# Fitting a nanobody to a grass HMA domain

How does a binder engage a surface where small hydrophobic groups, hydroxyls and exposed backbone lie among charged side chains? Covering the greasy parts is rewarding, but polar groups that lose their water need new partners. That was the problem posed by our target, an HMA domain-containing protein from the grasses, Poaceae.

The target sequence, which may be one domain of that protein, was: MLQQKIVIQLSMSCDKSRSKALTLAARAAGVTSMGITGDGRDQLEVVGDGVDPVCLVSCLRKKLGHAQII

The starting nanobody was: QVQLVESGGGLVQPGGSLRLSCVASGFTLSSYAMNWFRQAPGKEREFVAGVNDNSGKTYYADSVKGRFTVSRDDAKNTVYLQMNSLKPEDTGVYYCKRNARSPAGNLWGQGTQVTVSS

A model of the two together, with the target as the first chain:
């Protein structure tokens, strides 16, 4: 089974923005694991199967501003 | 038929502890990643803690890390949330959610109220 790993760079890294990022990821279909990564704790890592990365990034941009898949 | 039922909520003083349970009916819990969310009045539902379906790996929101522990007991078809060192900010309705590969397979419980107040 092919497993997706998607890492998204966020423009902000505060407690509120990380909470919103995790909330959006945890509601997304197909997500089986997630976390905050990166030296600045500013990257959302999502693991899953059947995840729509374009939709996820679009939702993140609406709530948090800049977001970019890396 | 297919449902999640949360229990264990209540009124507790700051610094206290509660253990929430989420009992699954009509399906086998072990096949799914399970997440806890909470919602305070006037706010959006936010992620609290989760446990995946394969390795039992757990993950937590920053605001609860070190204070809350999520676990699963697949023999009892139940997910638990142990909440320690409770703060007034933890007040809200706590929901258990089954994650699925499609929106049609997502399932929410009806919630259990947690109130942290002196």

Every structure here was computed, and every effect on binding was judged from the predicted interface rather than measured. Residues are numbered sequentially along each chain, without an antibody numbering scheme.

In the starting model, the nanobody's framework residues Phe37 and Phe47 lay against a target helix, while its binding loops, CDR1 to CDR3, met the neighbouring loop and strand. In each round, a script made swaps in the baseline, meaning the best design up to that point.

## The binding loops along the target's strand and loop

Round 1 brought Asn52Gln+Pro103Phe, and for this variant, binding to the target probably persisted unchanged. In CDR2, Asn52 had only grazed target Thr32, whereas the longer glutamine rested against target Ser33 and hydrogen-bonded to it. In CDR3, phenylalanine gave up the proline's contact with target Ala29, though binder Ala100 took up contact there. Gains and losses may have cancelled, and neither swap was kept.

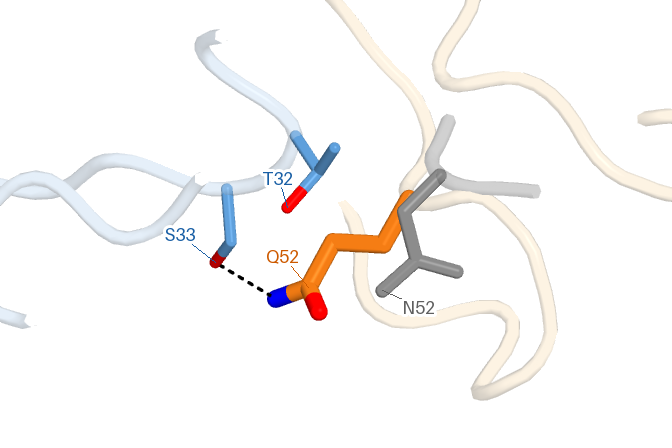
Asn52Gln is shown with the old side chain in gray, the new one in orange, and target Thr32 and Ser33 in blue. Here and below, any dashes link polar atoms that lie close in one sampled model; the text goes by what most predictions agree on, which may be fewer bonds.

What Asn52Leu+Pro103Leu produced in round 2 was weaker predicted binding. The baseline had made light contact with target Thr32 and firmer contact with target Ala29 through these positions, but the variant could not be placed reliably on the target. Neither leucine could be blamed alone, and both were dropped.

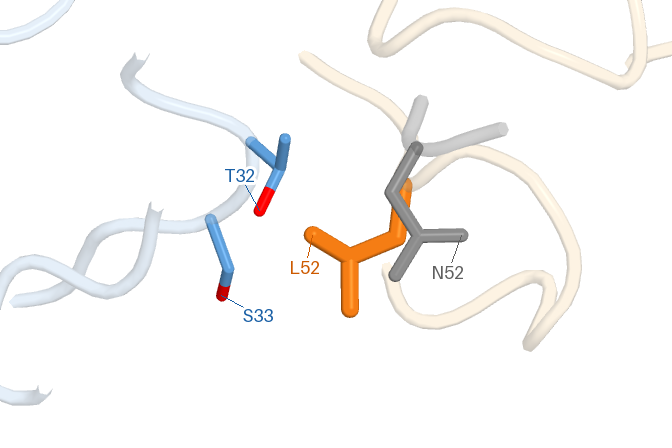
Asn52Leu is shown beside target Thr32 and Ser33.

Round 3 put Tyr59Phe in the binder: likely on par with the baseline. This CDR2 ring lay against target Ser33 and Met34 with or without its hydroxyl, suggesting that the ring itself supplied the contact. The baseline kept its tyrosine.

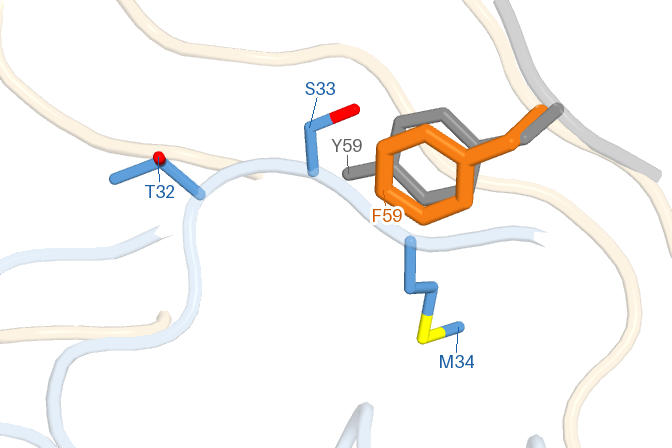
Tyr59Phe appears with target Thr32, Ser33 and Met34.

In round 4, Asn35Asp+Lys57Arg was likely, relative to the baseline, highly detrimental to binding. Asn35 in CDR1 had brushed target Ala26, and Lys57 in CDR2 had brushed target Ser33. The variant gave no trustworthy arrangement to inspect and was discarded. A carboxylate at a sheltered position could be costly to strip of water, but the paired swaps left that a guess.

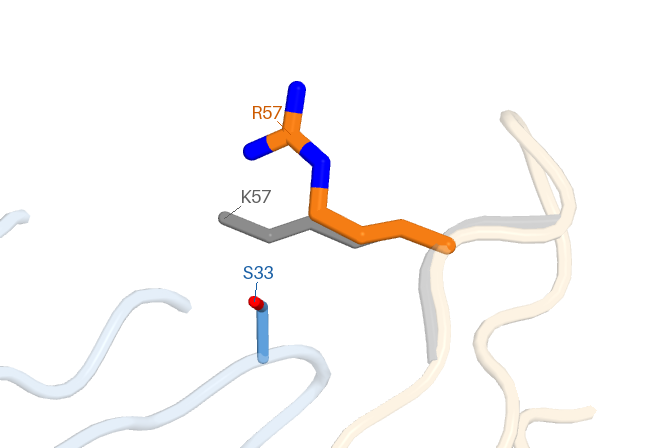
Lys57Arg is shown near target Ser33, with the variant laid onto the earlier design's pose.

For the Lys57Leu variant of round 5, binding probably stayed about the same. Leucine skimmed target Ser33 just as lysine had, and binder Asn99 lost its hydrogen bond to the backbone of target Ala26 at no evident net cost. A positive charge at position 57 seemed dispensable, but the baseline stood.

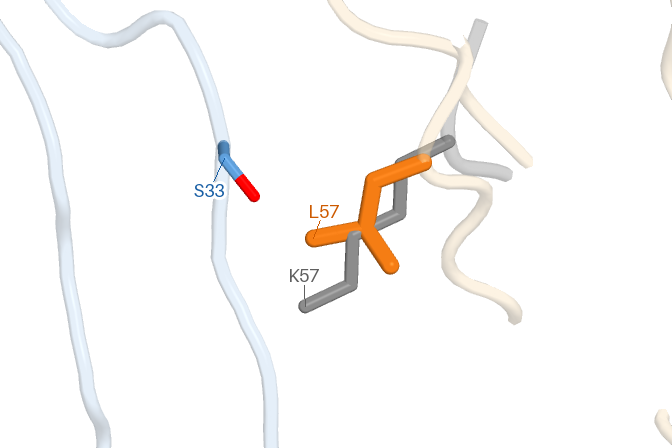
Lys57Leu is drawn next to target Ser33.

## The rim of the interface in CDR2 and CDR3

Round 6 introduced Gly56Asp+Asn106Leu, and what it produced was much tighter predicted binding. Position 56 in CDR2 made no lasting target contact before or after. In CDR3, Asn106 had grazed target Arg27, and leucine grazed both that residue and target Ala29. Binder Asn99 also shifted a hydrogen bond from the backbone of target Ala26 to that of Ala28. These modest changes did not explain so large a gain, and neither swap could take sole credit. Both entered the baseline.

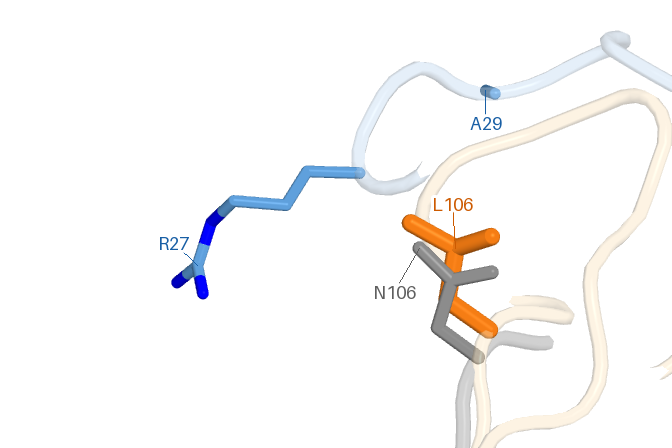
Asn106Leu is shown with target Arg27 and Ala29.

Round 7 returned to Tyr59Phe: likely a better binder than the baseline this time, and it was carried forward. The ring kept its contacts with target Ser33 and Met34 and now also reached target Thr32. Since the same swap had been neutral in round 3, its value apparently depended on the surrounding design, perhaps through a small change in how the nanobody sat.

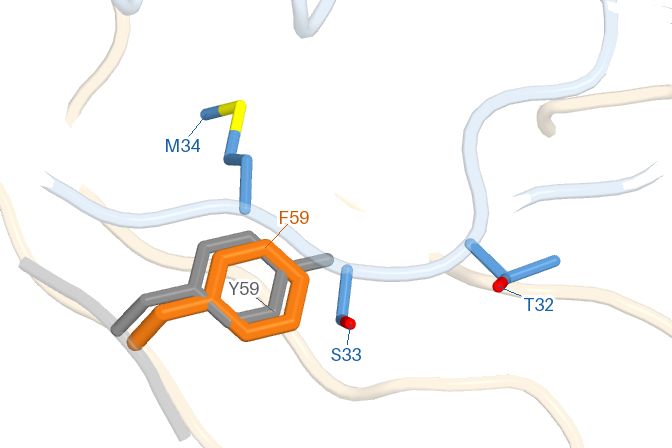
Tyr59Phe is drawn against target Thr32, Ser33 and Met34.

Asn52Glu, in round 8, was likely very harmful to binding and was rejected. In this baseline, binder Asn52 rested on target Thr32; with glutamate, no dependable binding geometry emerged. Glutamine, similar in size, had been tolerated in round 1, albeit with a second swap, so the negative charge was a plausible culprit.

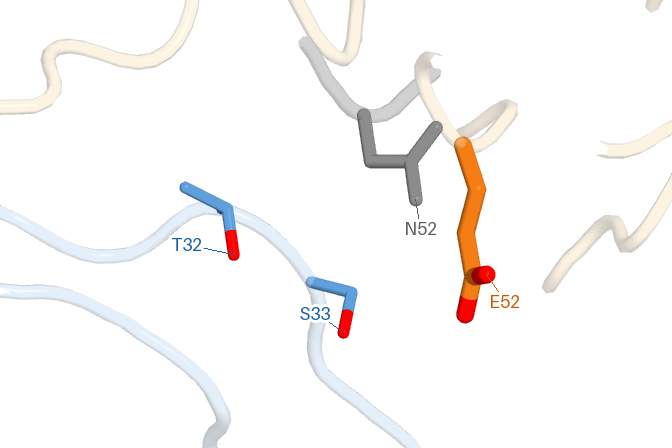
Asn52Glu appears near target Thr32 and Ser33.

For the Arg101Tyr variant of round 9, binding probably deteriorated. Arg101 in CDR3 had touched target Met1 and Asp49, forming a salt bridge with the latter. Tyrosine still lay against the aspartate but lost both the methionine contact and the charge pairing. An aromatic ring seemed a poor substitute, so arginine stayed.

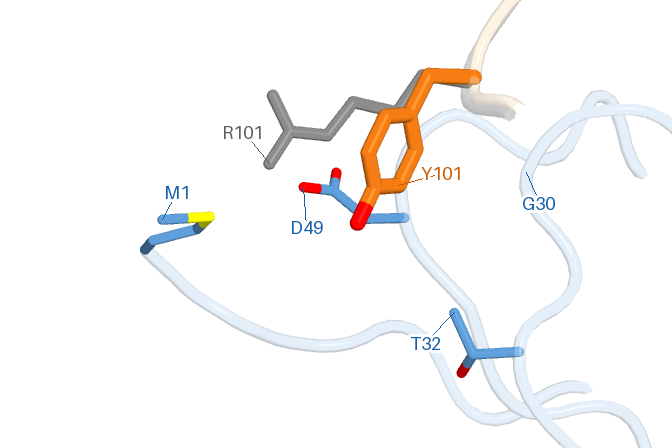
Arg101Tyr is shown among target Met1, Gly30, Thr32 and Asp49.

What Leu106Thr produced in round 10 was weaker modelled binding. Leucine had by now settled against target Ala29, whereas the shorter threonine found no consistent partner. Other contacts went too: binder Asn52 with target Thr32, binder Pro103 with target Ala29, and binder Trp108 with target Arg27. Position 106 may therefore have helped seat the wider interface, and leucine was retained.

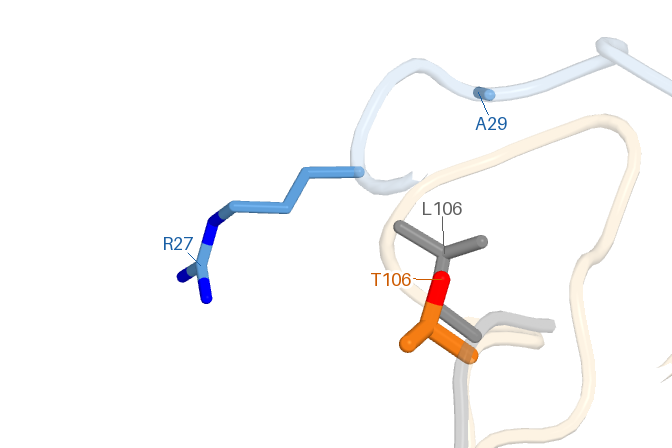
Leu106Thr is drawn with target Arg27 and Ala29.

## Around target Thr32 and Arg27

Round 11 placed Ala33Val in CDR1: likely a poorer binder than the baseline. Valine touched target Thr32 as alanine had, but binder Asn52 and Asp53 both lost their contact with that threonine. The branched side chain may have crowded out its neighbours, and it was not kept.

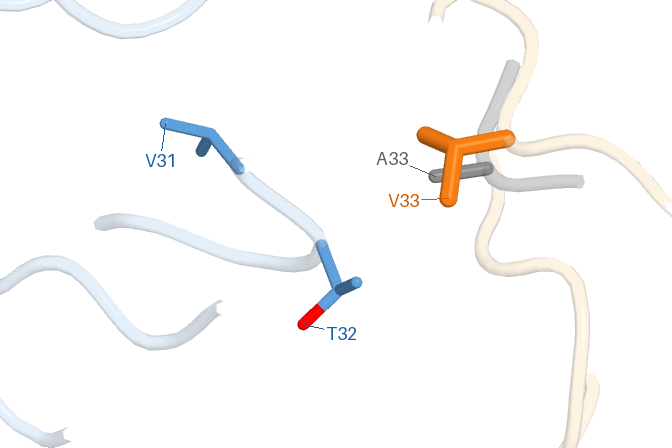
Ala33Val is shown beside target Val31 and Thr32.

In round 12, Lys97Ser was likely detrimental to binding. From the base of CDR3, lysine had hydrogen-bonded to the backbone of target Ala26 and leaned on target Arg27. Serine, presumably too short, did neither. Binder Asn99 gained hydrogen bonds to the backbone of target Ala26 and Gly30, while binder Phe59 slipped off target Thr32. The new bonds apparently did not compensate, and lysine remained.

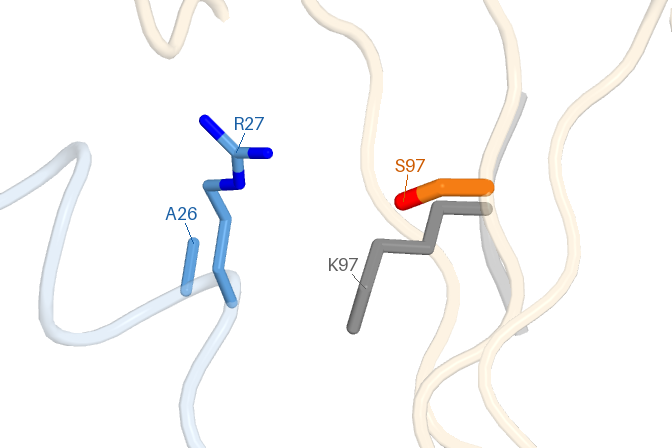
Lys97Ser appears with target Ala26 and Arg27.

For the Leu106Glu variant of round 13, binding probably improved. Leucine's contact with target Ala29 gave way to a salt bridge with target Arg27, and binder Ala100 took over against the alanine. There were losses as well: binder Phe59 left target Thr32, binder Asn99 lost its bond to the backbone of target Ala28, and binder Arg101 no longer nestled against target Asp49. The new charge pair seemed to outweigh them, and glutamate joined the baseline. Together with round 10, this suggested that position 106 needed enough reach to find a partner, whether hydrophobic or charged.

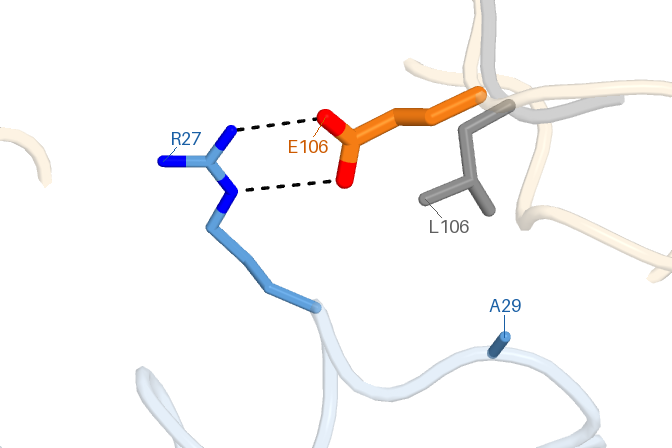
Leu106Glu is shown with target Arg27 and Ala29.

What Ala33Gly produced in round 14 was weaker predicted binding. Without its methyl group, the CDR1 residue lost touch with target Thr32, as did binder Asn52. Valine had apparently been too large and glycine too small, so alanine stayed.

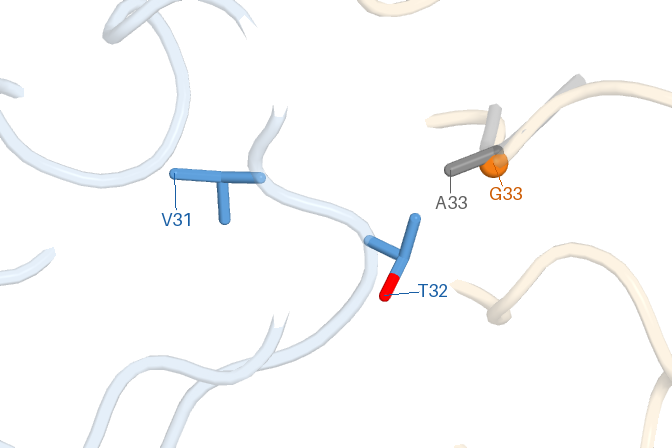
Ala33Gly is drawn near target Val31 and Thr32.

## CDR2 opposite the target strand

Round 15 put Asn52Leu in the binder on its own: likely a far poorer binder than the baseline. Asparagine had sat against target Thr32, while the leucine variant had no reliable placement and was dropped. This echoed round 2, now with the swap isolated. Because leucine is only somewhat larger than asparagine, losing the neutral amide may have mattered more than adding bulk.

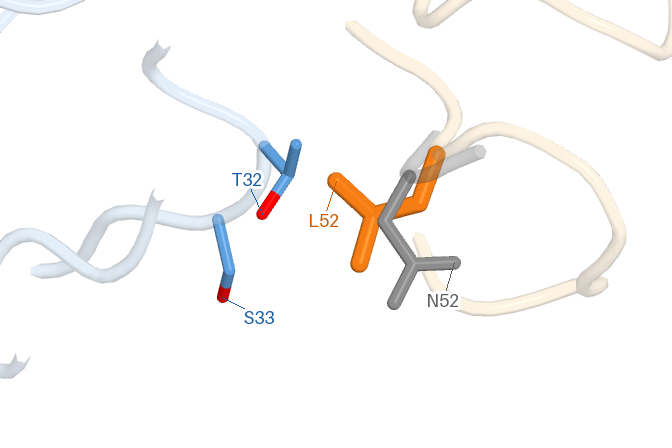
Asn52Leu appears alongside target Thr32 and Ser33.

Asp53Gly, in round 16, was likely severely detrimental to binding. Aspartate had pressed on target Thr32, which glycine hardly reached. Binder Asn52 moved from that threonine to target Ser33, and binder Lys97 gained contact with target Arg27. Glycine may have loosened the loop as well as removing a contact, and the baseline was unchanged.

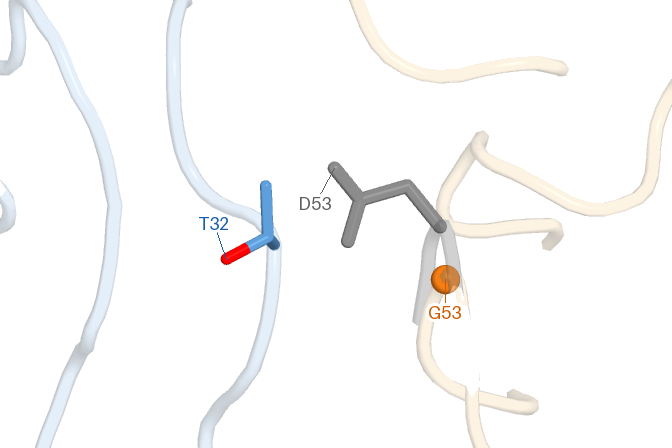
Asp53Gly is shown next to target Thr32.

For the Val51Arg variant of round 17, binding probably deteriorated sharply. Valine had only skimmed target Thr32, and arginine made no stable target contact, although binder Asn52 gained contact and a hydrogen bond with target Ser33. The contacts did not explain the size of the loss. A long, charged side chain might have disturbed the footing of CDR2, and valine was kept.

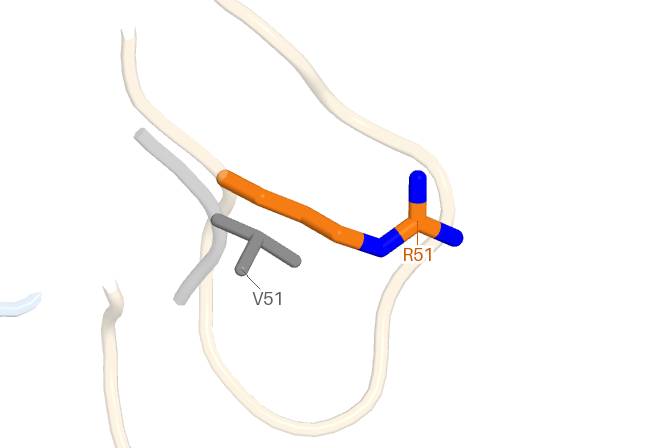
Val51Arg is shown with no target residue close enough to be drawn.

## The interface as a whole

The best design overall carried Gly56Asp+Tyr59Phe+Asn106Glu relative to the start. Its interface was modelled with confidence, and it was predicted to bind far better than the starting nanobody.

Its sequence was: QVQLVESGGGLVQPGGSLRLSCVASGFTLSSYAMNWFRQAPGKEREFVAGVNDNSDKTFYADSVKGRFTVSRDDAKNTVYLQMNSLKPEDTGVYYCKRNARSPAGELWGQGTQVTVSS

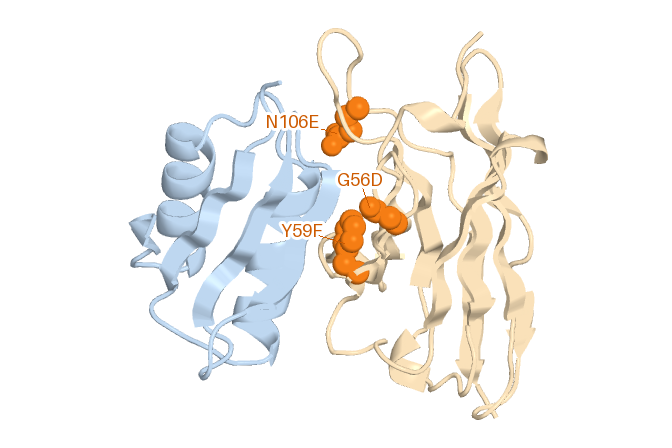
The whole final complex is shown with the target in pale blue, the binder in pale orange, and the side chains that differ from the start as orange spheres.

So what did the predictions favor against this target? Along the helix, the best design kept an aromatic platform: binder Phe47 covered target Leu22, Thr23 and Ala26 along with nearby Met34, while binder Phe37 and Trp108 met target Arg27. Binder Asp62 paired with target Arg18 and Arg41, despite lying near target Asp15, and binder Glu46 hydrogen-bonded to target Ser19. None of these framework positions was varied, so their importance rested on modelled contacts alone.

In CDR3, the predictions favored a long lysine at 97, which joined binder Asn99 and Ala100 in bonding to exposed target backbone. At 106, glutamate facing target Arg27 did better than leucine, and leucine better than threonine. Arginine was preferred to tyrosine at 101, although its salt bridge was not among the final contacts.

Along the target strand, they favored a close fit around Thr32, built from the binder's alanine at 33, a neutral amide at 52 and aspartate at 53, with phenylalanine at 59 over target Ser33 and Met34. Binder Asp56 arrived with a large predicted gain but was never tested alone. The changes to avoid, by these predictions, were growing or shrinking binder Ala33, putting leucine or glutamate at 52, trimming away the side chain at 53 or 97, and introducing arginine at 51.